This site poses a two-sided chemical problem. Its middle is a greasy groove that would rather be buried than face water, while its rim carries tyrosines, polar groups and an acid that still want suitable partners. A binder has to fill the first without neglecting the second.

The target is a helix-turn-helix transcriptional regulator from Neobacillus, a member of a broad family best known for binding DNA. The sequence shown may be just one domain of it.

Target sequence: MDYYSHLDFGKALKKLRKERNLSQEKLADLSGLDRSYISILERNLKLPSLYTILALATGLGIKASEFIMEMEKIQYLIE

The binder is a small helical protein of 91 residues, and this is where it begins.

Starting binder: MKKDKKDKIIEKQLEAIEDIVEEIAKNAKNPKFAAAVLKVLILFAKDIIEYLKKKSDDESDEIAEKAEKVLKKLEKDVAELEKKLKKEKKK

Predicted complex (target, then binder):
């Protein structure tokens, strides 16, 4: 929870997934991950590894850096 | 001795770290967010370095050297951002 307290990974993941009209199941297939794990990540119950972030970015069709910058936009709007 | 799939994955992870650092330097607007991201990247880099040093073959040593340079840059950039954050609080 420490350094990740300023990073809402789950909200960014859910937003990016829904913008692309992807179900959790479809994103899991595209990313090579389990659907239940995507649900855990979207609920901020577990912090992703860098491998997981890269896999999700691939499934979303974006760069990891683009994913990170979307997290900033979401954090900025909440504040 | 042959580069395995894990070494290629680690090289991609380091490249992603470098890409994120560059993107944050160019485009990040919130220094608290930027510092948080760079601190997470430090943890990832340290994990990569630890793994590569345990493996300790010629190729993993070269990748570890690159990862150590990335870690040093991350630590320097975090220190600079934390100085910025202290200045903003005093205003």
């Amino acid at each position: 929870m420490d350094y990740y307290s300023h990073l809402d990974f789950g909200k960014a993941l859910k937003k990016l997934r829904k913008e692309r009209n992807l179900s959790q199941e479809k994103l899991a297939d595209l990313s090579g991950l389990d659907r239940s794990y995507i649900s855990i990540l979207e609920r901020n119950l577990k912090l992703p590894s860098l491998y997981t972030i890269l896999a999700l970015a691939t499934g979303l069709g974006i760069k990891a850096s683009e994913f990170i910058m979307e997290m900033e936009k979401i954090q900025y709007l909440i504040e | 001795m042959k580069k395995d799939k894990k070494d290629k994955i680690i090289e991609k992870q380091l490249e992603a770290i470098e890409d994120i650092v560059e993107e944050i330097a160019k485009n990040a607007k919130n220094p608290k967010f930027a510092a948080a991201v760079l601190k997470v990247l430090i943890l990832f880099a340290k994990d990569i370095i630890e793994y590569l040093k345990k493996k300790s073959d010629d190729e993993s040593d070269e990748i570890a050297e690159k990862a150590e340079k990335v870690l040093k840059k991350l630590e320097k950039d975090v220190a600079e951002l934390e100085k910025k954050l202290k200045k903003e609080k005093k205003k």

Everything we discuss here, structures and effects on binding alike, is computed from models; nothing has been measured.

Let's get oriented. On the target, Leu7, Leu50, Ile53, Leu54 and Ile68 supply much of the grease. Tyr3, Tyr4, Glu72 and Tyr76 bring more polar character. The binder lays its first two helices against this surface. From helix 1, Ile9, Gln13, Ala16, Ile17, Ile20 and Glu23 make contact. From helix 2 come Phe33, Ala36, Val37, Lys39, Val40, Leu43 and Phe44. In the loop between them, the backbones of Lys29 and Asn30 hydrogen-bond to target Glu72. We change the binder, and compare each mutant with the running best.

The first mutant carries valine 40 to glutamate, in the middle of helix 2. It is predicted to destabilize the complex strongly, so the starting design remains the running best. Val40 rests against target Tyr3 and Tyr4; with Glu40, the model finds no reliable way to dock the binder. A likely reason is that a charged side chain pays a high price for being buried where a greasy one sat.

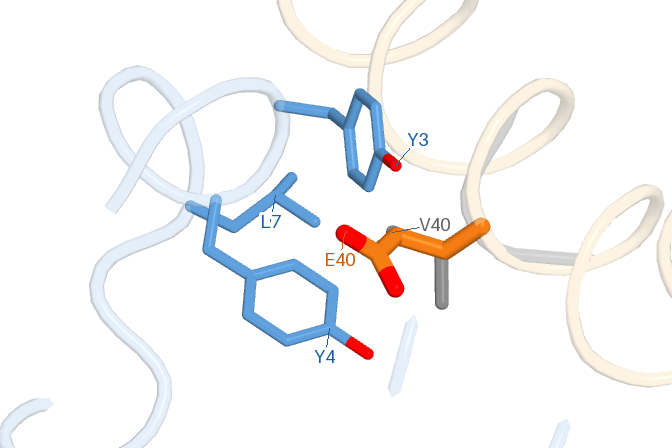
Valine 40 to glutamate, laid onto the earlier design's pose, with the old side chain in gray, the new one in orange and target residues Tyr3, Tyr4 and Leu7 in blue. Each close-up shows one of several predicted models, with close polar atoms joined by dashes; the discussion ignores those that don't recur across predictions.

Next comes a mutant with four mutations: glutamine 13 to leucine, aspartate 19 to asparagine, glutamate 23 to proline and asparagine 30 to tyrosine. Together they are predicted to destabilize the complex strongly, and the running best stands. Before the change, Gln13 touches target Leu50 and Leu54, Asp19 just grazes Ser65, Glu23 sits on Ser65 and Met69, and Asn30 meets Glu72 and Tyr76. Afterwards no dependable interface is left to read. Proline inside a helix is an obvious suspect, since it disrupts helical structure, but nothing here tests it alone.

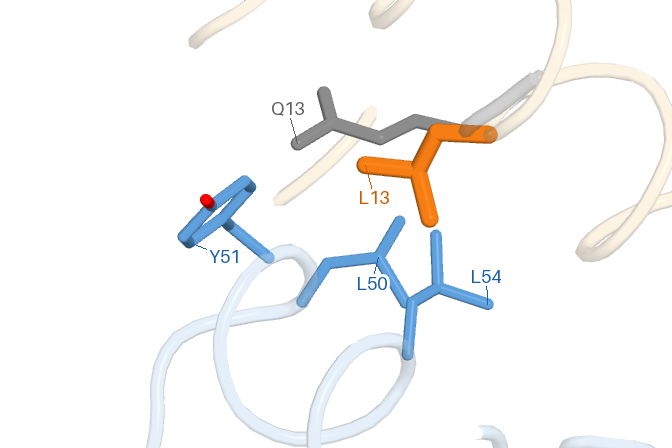
Glutamine 13 to leucine, laid onto the earlier design's pose, near target residues Leu50, Tyr51 and Leu54.

Another four-part mutant combines asparagine 27 to alanine, phenylalanine 33 to asparagine, valine 37 to alanine and leucine 43 to phenylalanine. The prediction is again a strongly destabilized complex, and we keep the running best. Phe33, near the start of helix 2, lies against target Leu7, Ile68, Met71 and Glu72, and Val37 shares Leu7 and Ile68 with it. Leu43 meets Tyr3, while Asn27 has only light contact with Met69 and Glu72. The model loses its grip on the binding arrangement. Two of these mutations trim greasy bulk over the same patch, which may contribute, though the four can't be separated.

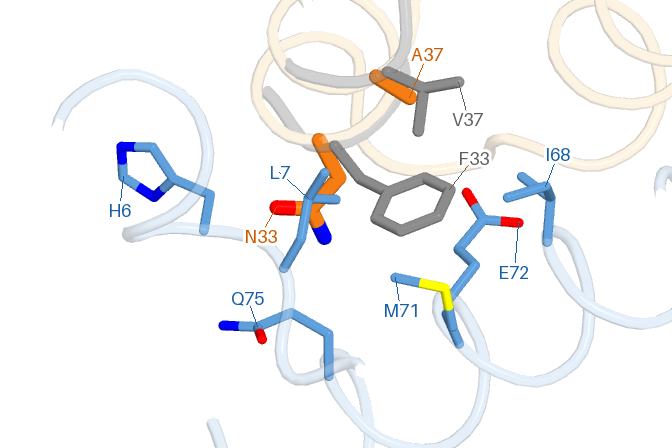
Phenylalanine 33 to asparagine and valine 37 to alanine, laid onto the earlier design's pose, with target residues His6, Leu7, Ile68, Met71, Glu72 and Gln75.

Now a single mutation at that same spot: phenylalanine 33 to arginine. It is predicted to destabilize the complex strongly, leaving the running best in place. This time the effect belongs to one residue. Phe33's contacts with target Leu7, Ile68, Met71 and Glu72 give way to a model with no trustworthy docking. Arginine could in principle pair with the acid of Glu72, but that apparently doesn't repay the loss of an aromatic ring among greasy neighbors.

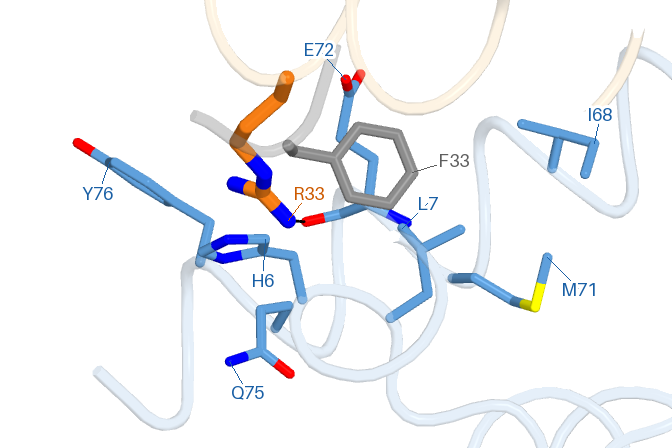
Phenylalanine 33 to arginine, with target residues His6, Leu7, Ile68, Met71, Glu72, Gln75 and Tyr76.

The following mutant joins alanine 16 to phenylalanine, aspartate 19 to asparagine, asparagine 27 to tryptophan and phenylalanine 44 to alanine. The complex is predicted to be strongly destabilized, and the running best doesn't move. Ala16 is a small residue against target Leu54, and Phe44 a large one against Ser49, Leu50 and Ile53; Asp19 and Asn27 touch the target only lightly. No well-defined interface survives in the model. Swapping small for large at one place and large for small at another may upset the fit, but we can't say which mutation matters.

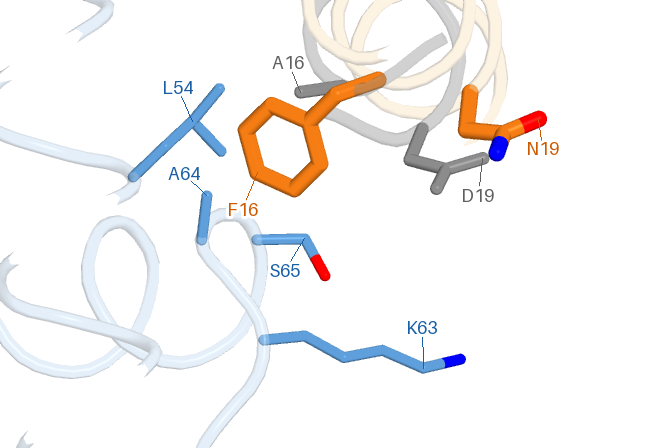
Alanine 16 to phenylalanine and aspartate 19 to asparagine, laid onto the earlier design's pose, near target residues Leu54, Lys63, Ala64 and Ser65.

We turn to the loop and its edges: asparagine 27 to leucine, alanine 28 to methionine, asparagine 30 to aspartate and phenylalanine 33 to methionine. This mutant, too, is predicted to destabilize the complex strongly and is set aside. Asn27 and Ala28 sit lightly near target Met69 and Glu72, Asn30 meets Glu72 and Tyr76, and Phe33 covers its greasy patch. None of this can be traced reliably in the new model. Asp30 would bring a negative charge close to the negative Glu72, a plausible cost, but only one of four changes.

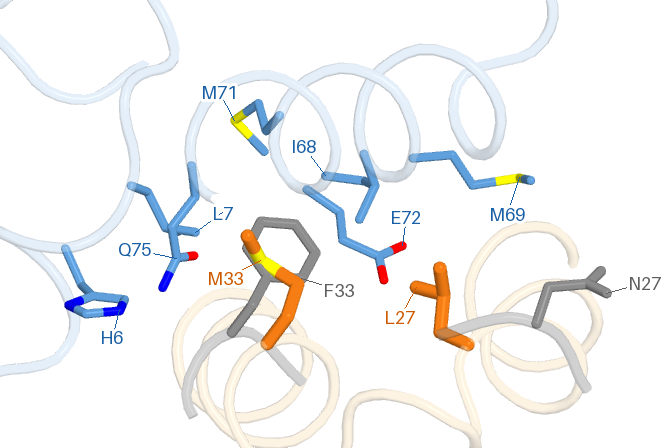
Phenylalanine 33 to methionine and asparagine 27 to leucine, with target residues His6, Leu7, Ile68, Met69, Met71, Glu72 and Gln75.

The next mutant has one mutation, glutamate 23 to tyrosine, late in helix 1. It is predicted to leave the stability of the complex about where it was, so the running best is retained. Tyr23 keeps the contacts with target Ser65 and Met69 and adds Ile68. Phe33 also picks up Gln75, but Ile20 lets go of Ala64 and Ser65. Perhaps the larger aromatic side chain gains contact only at its neighbor's expense.

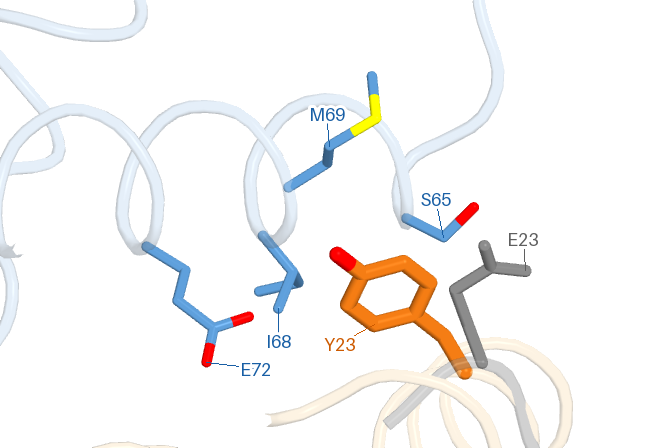
Glutamate 23 to tyrosine, with target residues Ser65, Ile68, Met69 and Glu72.

Here is another group of four: aspartate 19 to threonine, phenylalanine 33 to lysine, valine 40 to leucine and leucine 43 to proline. It is predicted to destabilize the complex strongly; the running best is unchanged. Asp19 touches target Ser65 only lightly, but Phe33, Val40 and Leu43 all contribute greasy contacts, the latter two around Tyr3. The model offers no dependable replacement. A proline within helix 2 and a charge at position 33 are both reasonable suspects, and they arrive together.

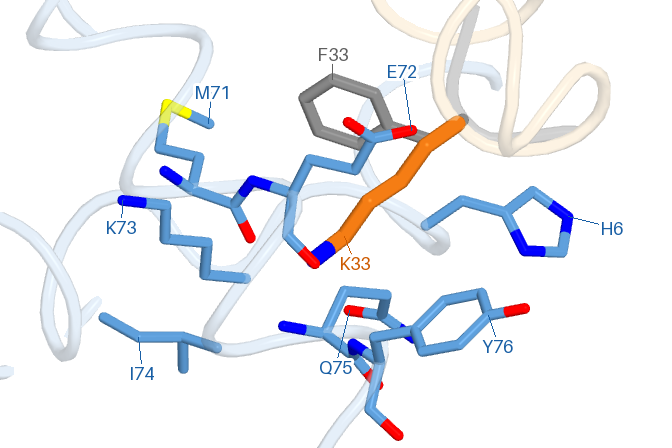
Phenylalanine 33 to lysine, laid onto the earlier design's pose, near target residues His6, Met71, Glu72, Lys73, Ile74, Gln75 and Tyr76.

We return to position 40 with a single mutation, valine 40 to tryptophan. It is predicted to stabilize the complex greatly, and this mutant becomes the running best. Val40 had only target Tyr3 and Tyr4. Trp40 keeps Tyr4 and reaches Leu7, Phe9, Leu47, Leu50, Ile53 and Ile68, while its side chain hydrogen-bonds to the backbone of Pro48. Nearby, Leu41 gains Leu50, though Gln13, Val37 and Leu43 each give up a contact. The likely reason is size: a broad aromatic side chain can fill a greasy groove that valine leaves mostly empty.

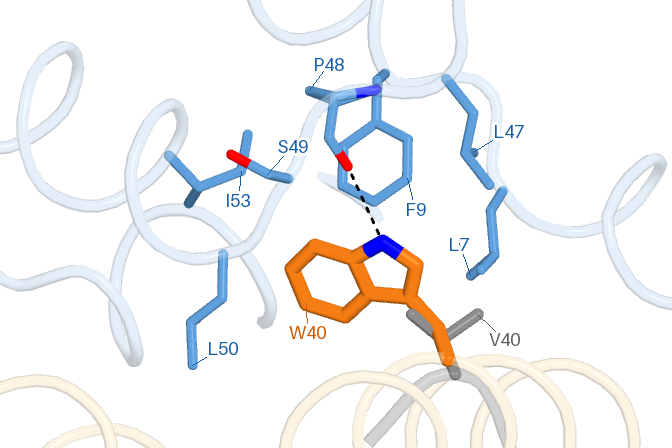
Valine 40 to tryptophan, with target residues Leu7, Phe9, Leu47, Pro48, Ser49, Leu50 and Ile53.

On top of Trp40, the next mutant adds methionine 1 to serine, aspartate 19 to glutamate, glutamate 23 to alanine and asparagine 27 to glutamate. It is predicted to stabilize the complex further, by a clear margin, and it takes over as the running best. Residue 1 has no steady contact before or after, and residue 19 still only grazes target Ser65. Ala23 keeps Met69 but drops Ser65, while Glu27 now settles firmly against Met69. These modest shifts don't explain the gain, and the four mutations can't be told apart.

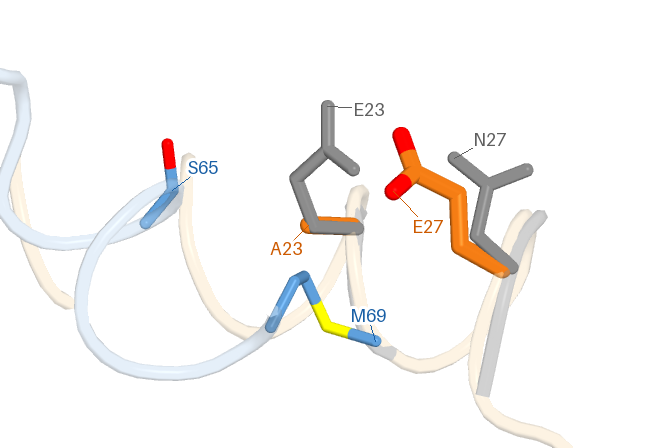
Glutamate 23 to alanine and asparagine 27 to glutamate, with target residues Ser65 and Met69.

From this new base we take glutamine 13 to leucine, isoleucine 20 to tryptophan, asparagine 30 to tyrosine and phenylalanine 33 to isoleucine. The complex is predicted to be strongly destabilized, and the running best holds. Gln13 sits on target Leu50, Ile20 on Ala64, Ser65 and Ile68, and Asn30 on Glu72 and Tyr76. Phe33 now touches Tyr76 as well as its earlier partners. With all four replaced, the model no longer docks reliably. Isoleucine is greasy but lacks the aromatic ring, which may matter at position 33; the combination leaves that open.

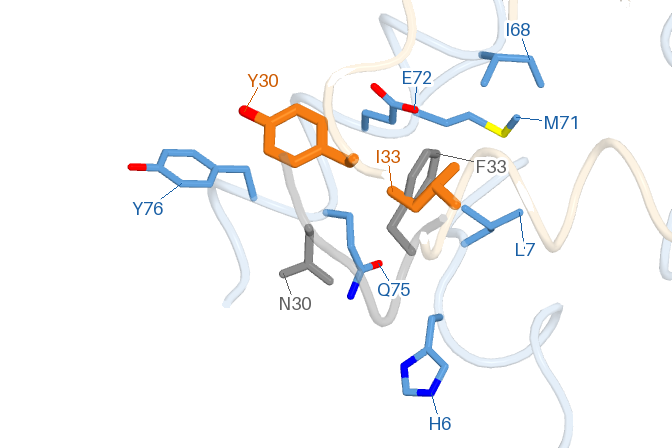
Phenylalanine 33 to isoleucine and asparagine 30 to tyrosine, with target residues His6, Leu7, Ile68, Met71, Glu72, Gln75 and Tyr76.

Far from the groove, in helix 3, we try leucine 85 to isoleucine. The predicted stability of the complex is essentially unchanged, and the running best stays. Neither side chain has a steady contact with the target, and the two are similar in size and greasiness, so a flat result is no surprise.

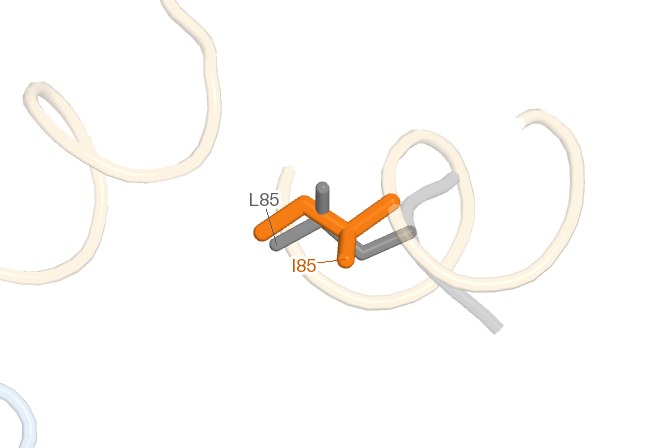
Leucine 85 to isoleucine, with no target residue close enough to be drawn.

Back at the interface, one mutant combines glutamate 19 to threonine, lysine 39 to phenylalanine, tryptophan 40 to phenylalanine and phenylalanine 44 to threonine. It is predicted to destabilize the complex, plainly though not drastically, and isn't carried forward. Residue 19 still grazes target Ser65 and residue 39 still meets Tyr3. Phe40 holds Leu50 and Ile53 and touches Tyr4, but loses Leu7, Phe9, Leu47, Ile68 and the hydrogen bond to Pro48. Thr44 keeps Leu50 and loses Ser49. Less aromatic bulk in the groove is a fair inference, with the blame shared among the mutations.

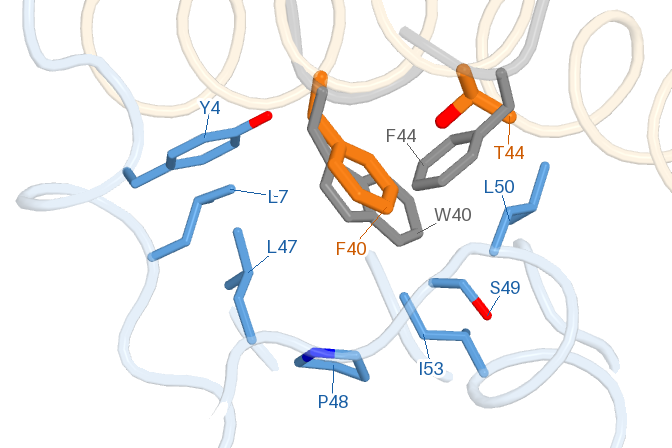
Tryptophan 40 to phenylalanine and phenylalanine 44 to threonine, with target residues Tyr4, Leu7, Leu47, Pro48, Ser49, Leu50 and Ile53.

A single mutation in helix 1 follows: glutamine 13 to methionine. The complex is predicted to be neither stabilized nor destabilized to any real degree, and we keep the running best. Both side chains rest on target Leu50. They are similar in length, which may be why the exchange costs so little.

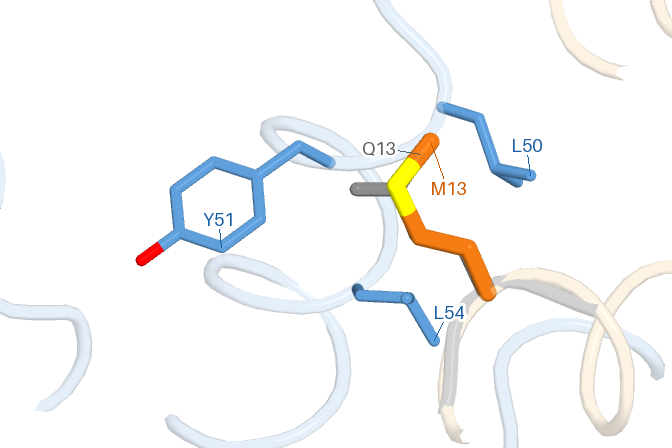
Glutamine 13 to methionine, with target residues Leu50, Tyr51 and Leu54.

In the loop, we look at asparagine 30 to serine. Again the predicted stability hardly shifts, and the running best remains. Ser30 gives up the contact with target Tyr76 but keeps the hydrogen bond to Glu72, and Phe33 gains Gln75. That bond comes from the binder's backbone, so it doesn't depend directly on which side chain is there.

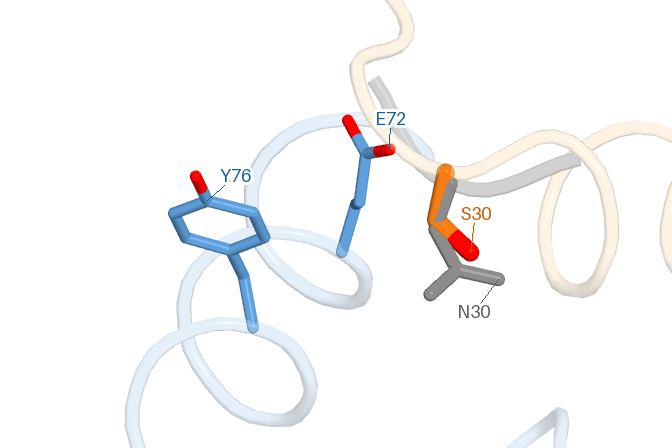
Asparagine 30 to serine, with target residues Glu72 and Tyr76.

Position 33 comes up once more, this time with phenylalanine 33 to lysine as the only mutation. It is predicted to destabilize the complex strongly, and it is dropped. Here the model does show an interface, so we can see what changes. Lys33 keeps target Glu72, gains Gln75 and hydrogen-bonds through its side chain to that residue's backbone. But Leu7, Ile68, Met71 and Tyr76 are gone, as are Ile20's contact with Ala64 and Glu27's with Met69. The new polar contacts seem unable to make up for the lost greasy ones.

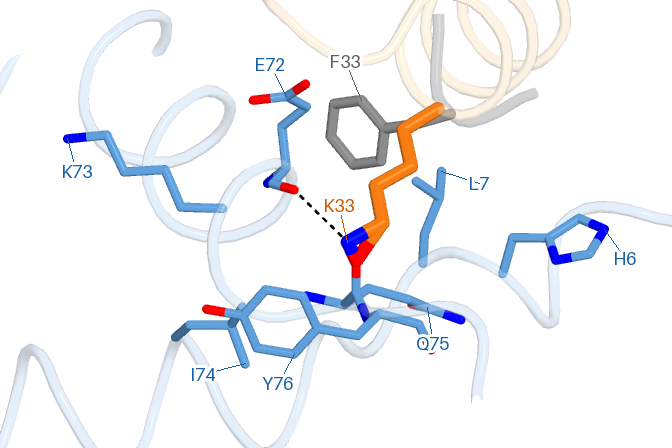
Phenylalanine 33 to lysine, with target residues His6, Leu7, Glu72, Lys73, Ile74, Gln75 and Tyr76.

The next mutant has alanine 35 to tyrosine, in helix 2. Its predicted effect on stability is negligible, so the running best is kept. Ala35 has no steady contact, whereas Tyr35 reaches target Tyr3. One added contact at the rim evidently isn't enough to move the prediction, and the contacts alone don't tell us why.

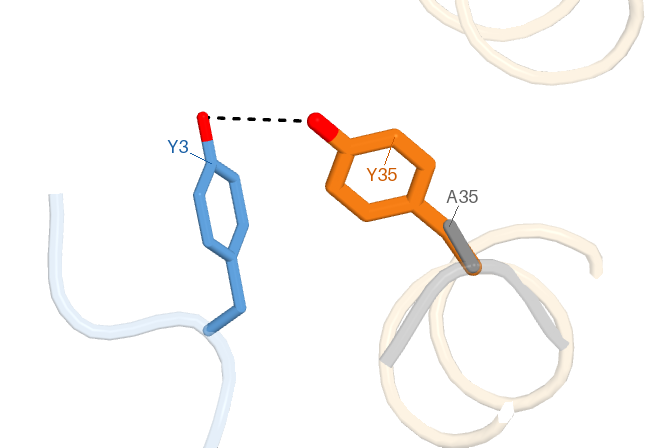
Alanine 35 to tyrosine, with target residue Tyr3.

Finally, near the beginning of helix 1, we have isoleucine 9 to threonine. The complex is predicted to be about as stable as before, and the running best is not replaced. Thr9 still touches target Tyr51. Gln13 regains Leu54, while Lys39 loses Tyr3. With the main contact preserved, the smaller and more polar side chain appears to be tolerated.

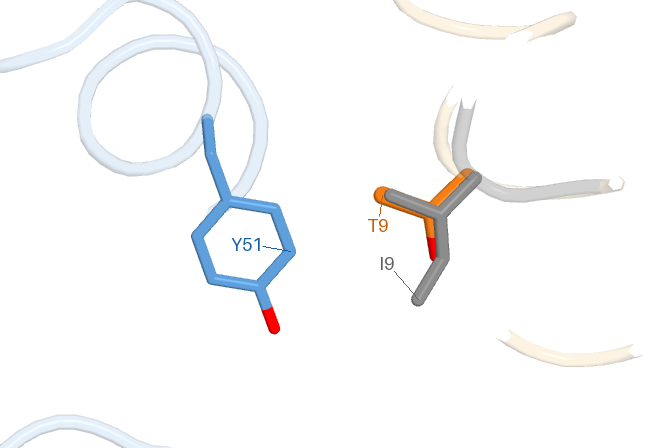
Isoleucine 9 to threonine, with target residue Tyr51.

So the overall best is the mutant that added Ser1, Glu19, Ala23 and Glu27 to the Trp40 design. Compared with the starting binder, it is predicted to be a much more stable complex.

Final binder: SKKDKKDKIIEKQLEAIEEIVEAIAKEAKNPKFAAAVLKWLILFAKDIIEYLKKKSDDESDEIAEKAEKVLKKLEKDVAELEKKLKKEKKK

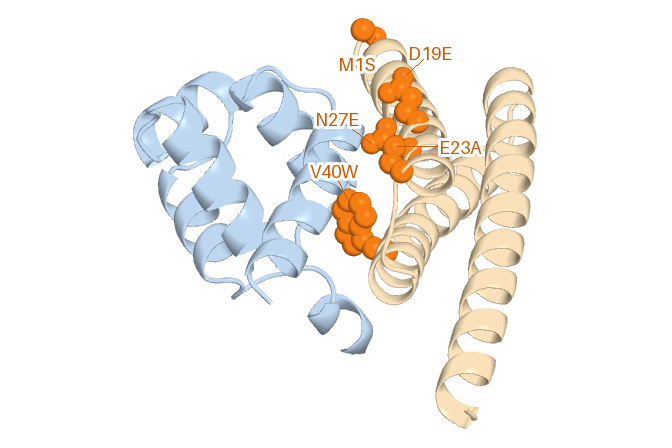
The whole final complex, with the target in pale blue, the binder in pale orange and the side chains that differ from the start as orange spheres.

What, then, does this target want from a binder? The predictions favor a large aromatic side chain at position 40, set into the groove formed by target Leu7, Phe9, Leu47, Leu50, Ile53 and Ile68. Tryptophan does far better than valine there, and glutamate alone is strongly unfavorable. Phenylalanine and leucine appear only in losing combinations, so their own cost is uncertain.

Position 33 favors phenylalanine, against Leu7, Ile68, Met71, Glu72 and Tyr76. Arginine and lysine each fail alone, even with an acid nearby. Asparagine, methionine and isoleucine also sit in losing mutants, but never by themselves. Phe44 looks worth keeping against Ser49 and Leu50, although its replacements, alanine and threonine, were tested only in company.

Around these anchors there is more freedom. Position 9 accepts threonine, position 13 accepts methionine, and position 30 accepts serine while the loop backbone keeps its bond to Glu72. Position 23 tolerates tyrosine, and alanine there belongs to a favorable set that also includes Glu27; which member of the set helps is unknown. Adding a contact at the rim, as Tyr35 does, brings no predicted gain by itself.

The predictions favor avoiding charge at positions 33 and 40 above all. Prolines within the contacting helices are best treated with caution too, since both appear in failed combinations, though neither was tried alone. Fill the groove with aromatic bulk first, and adjust the rim afterwards.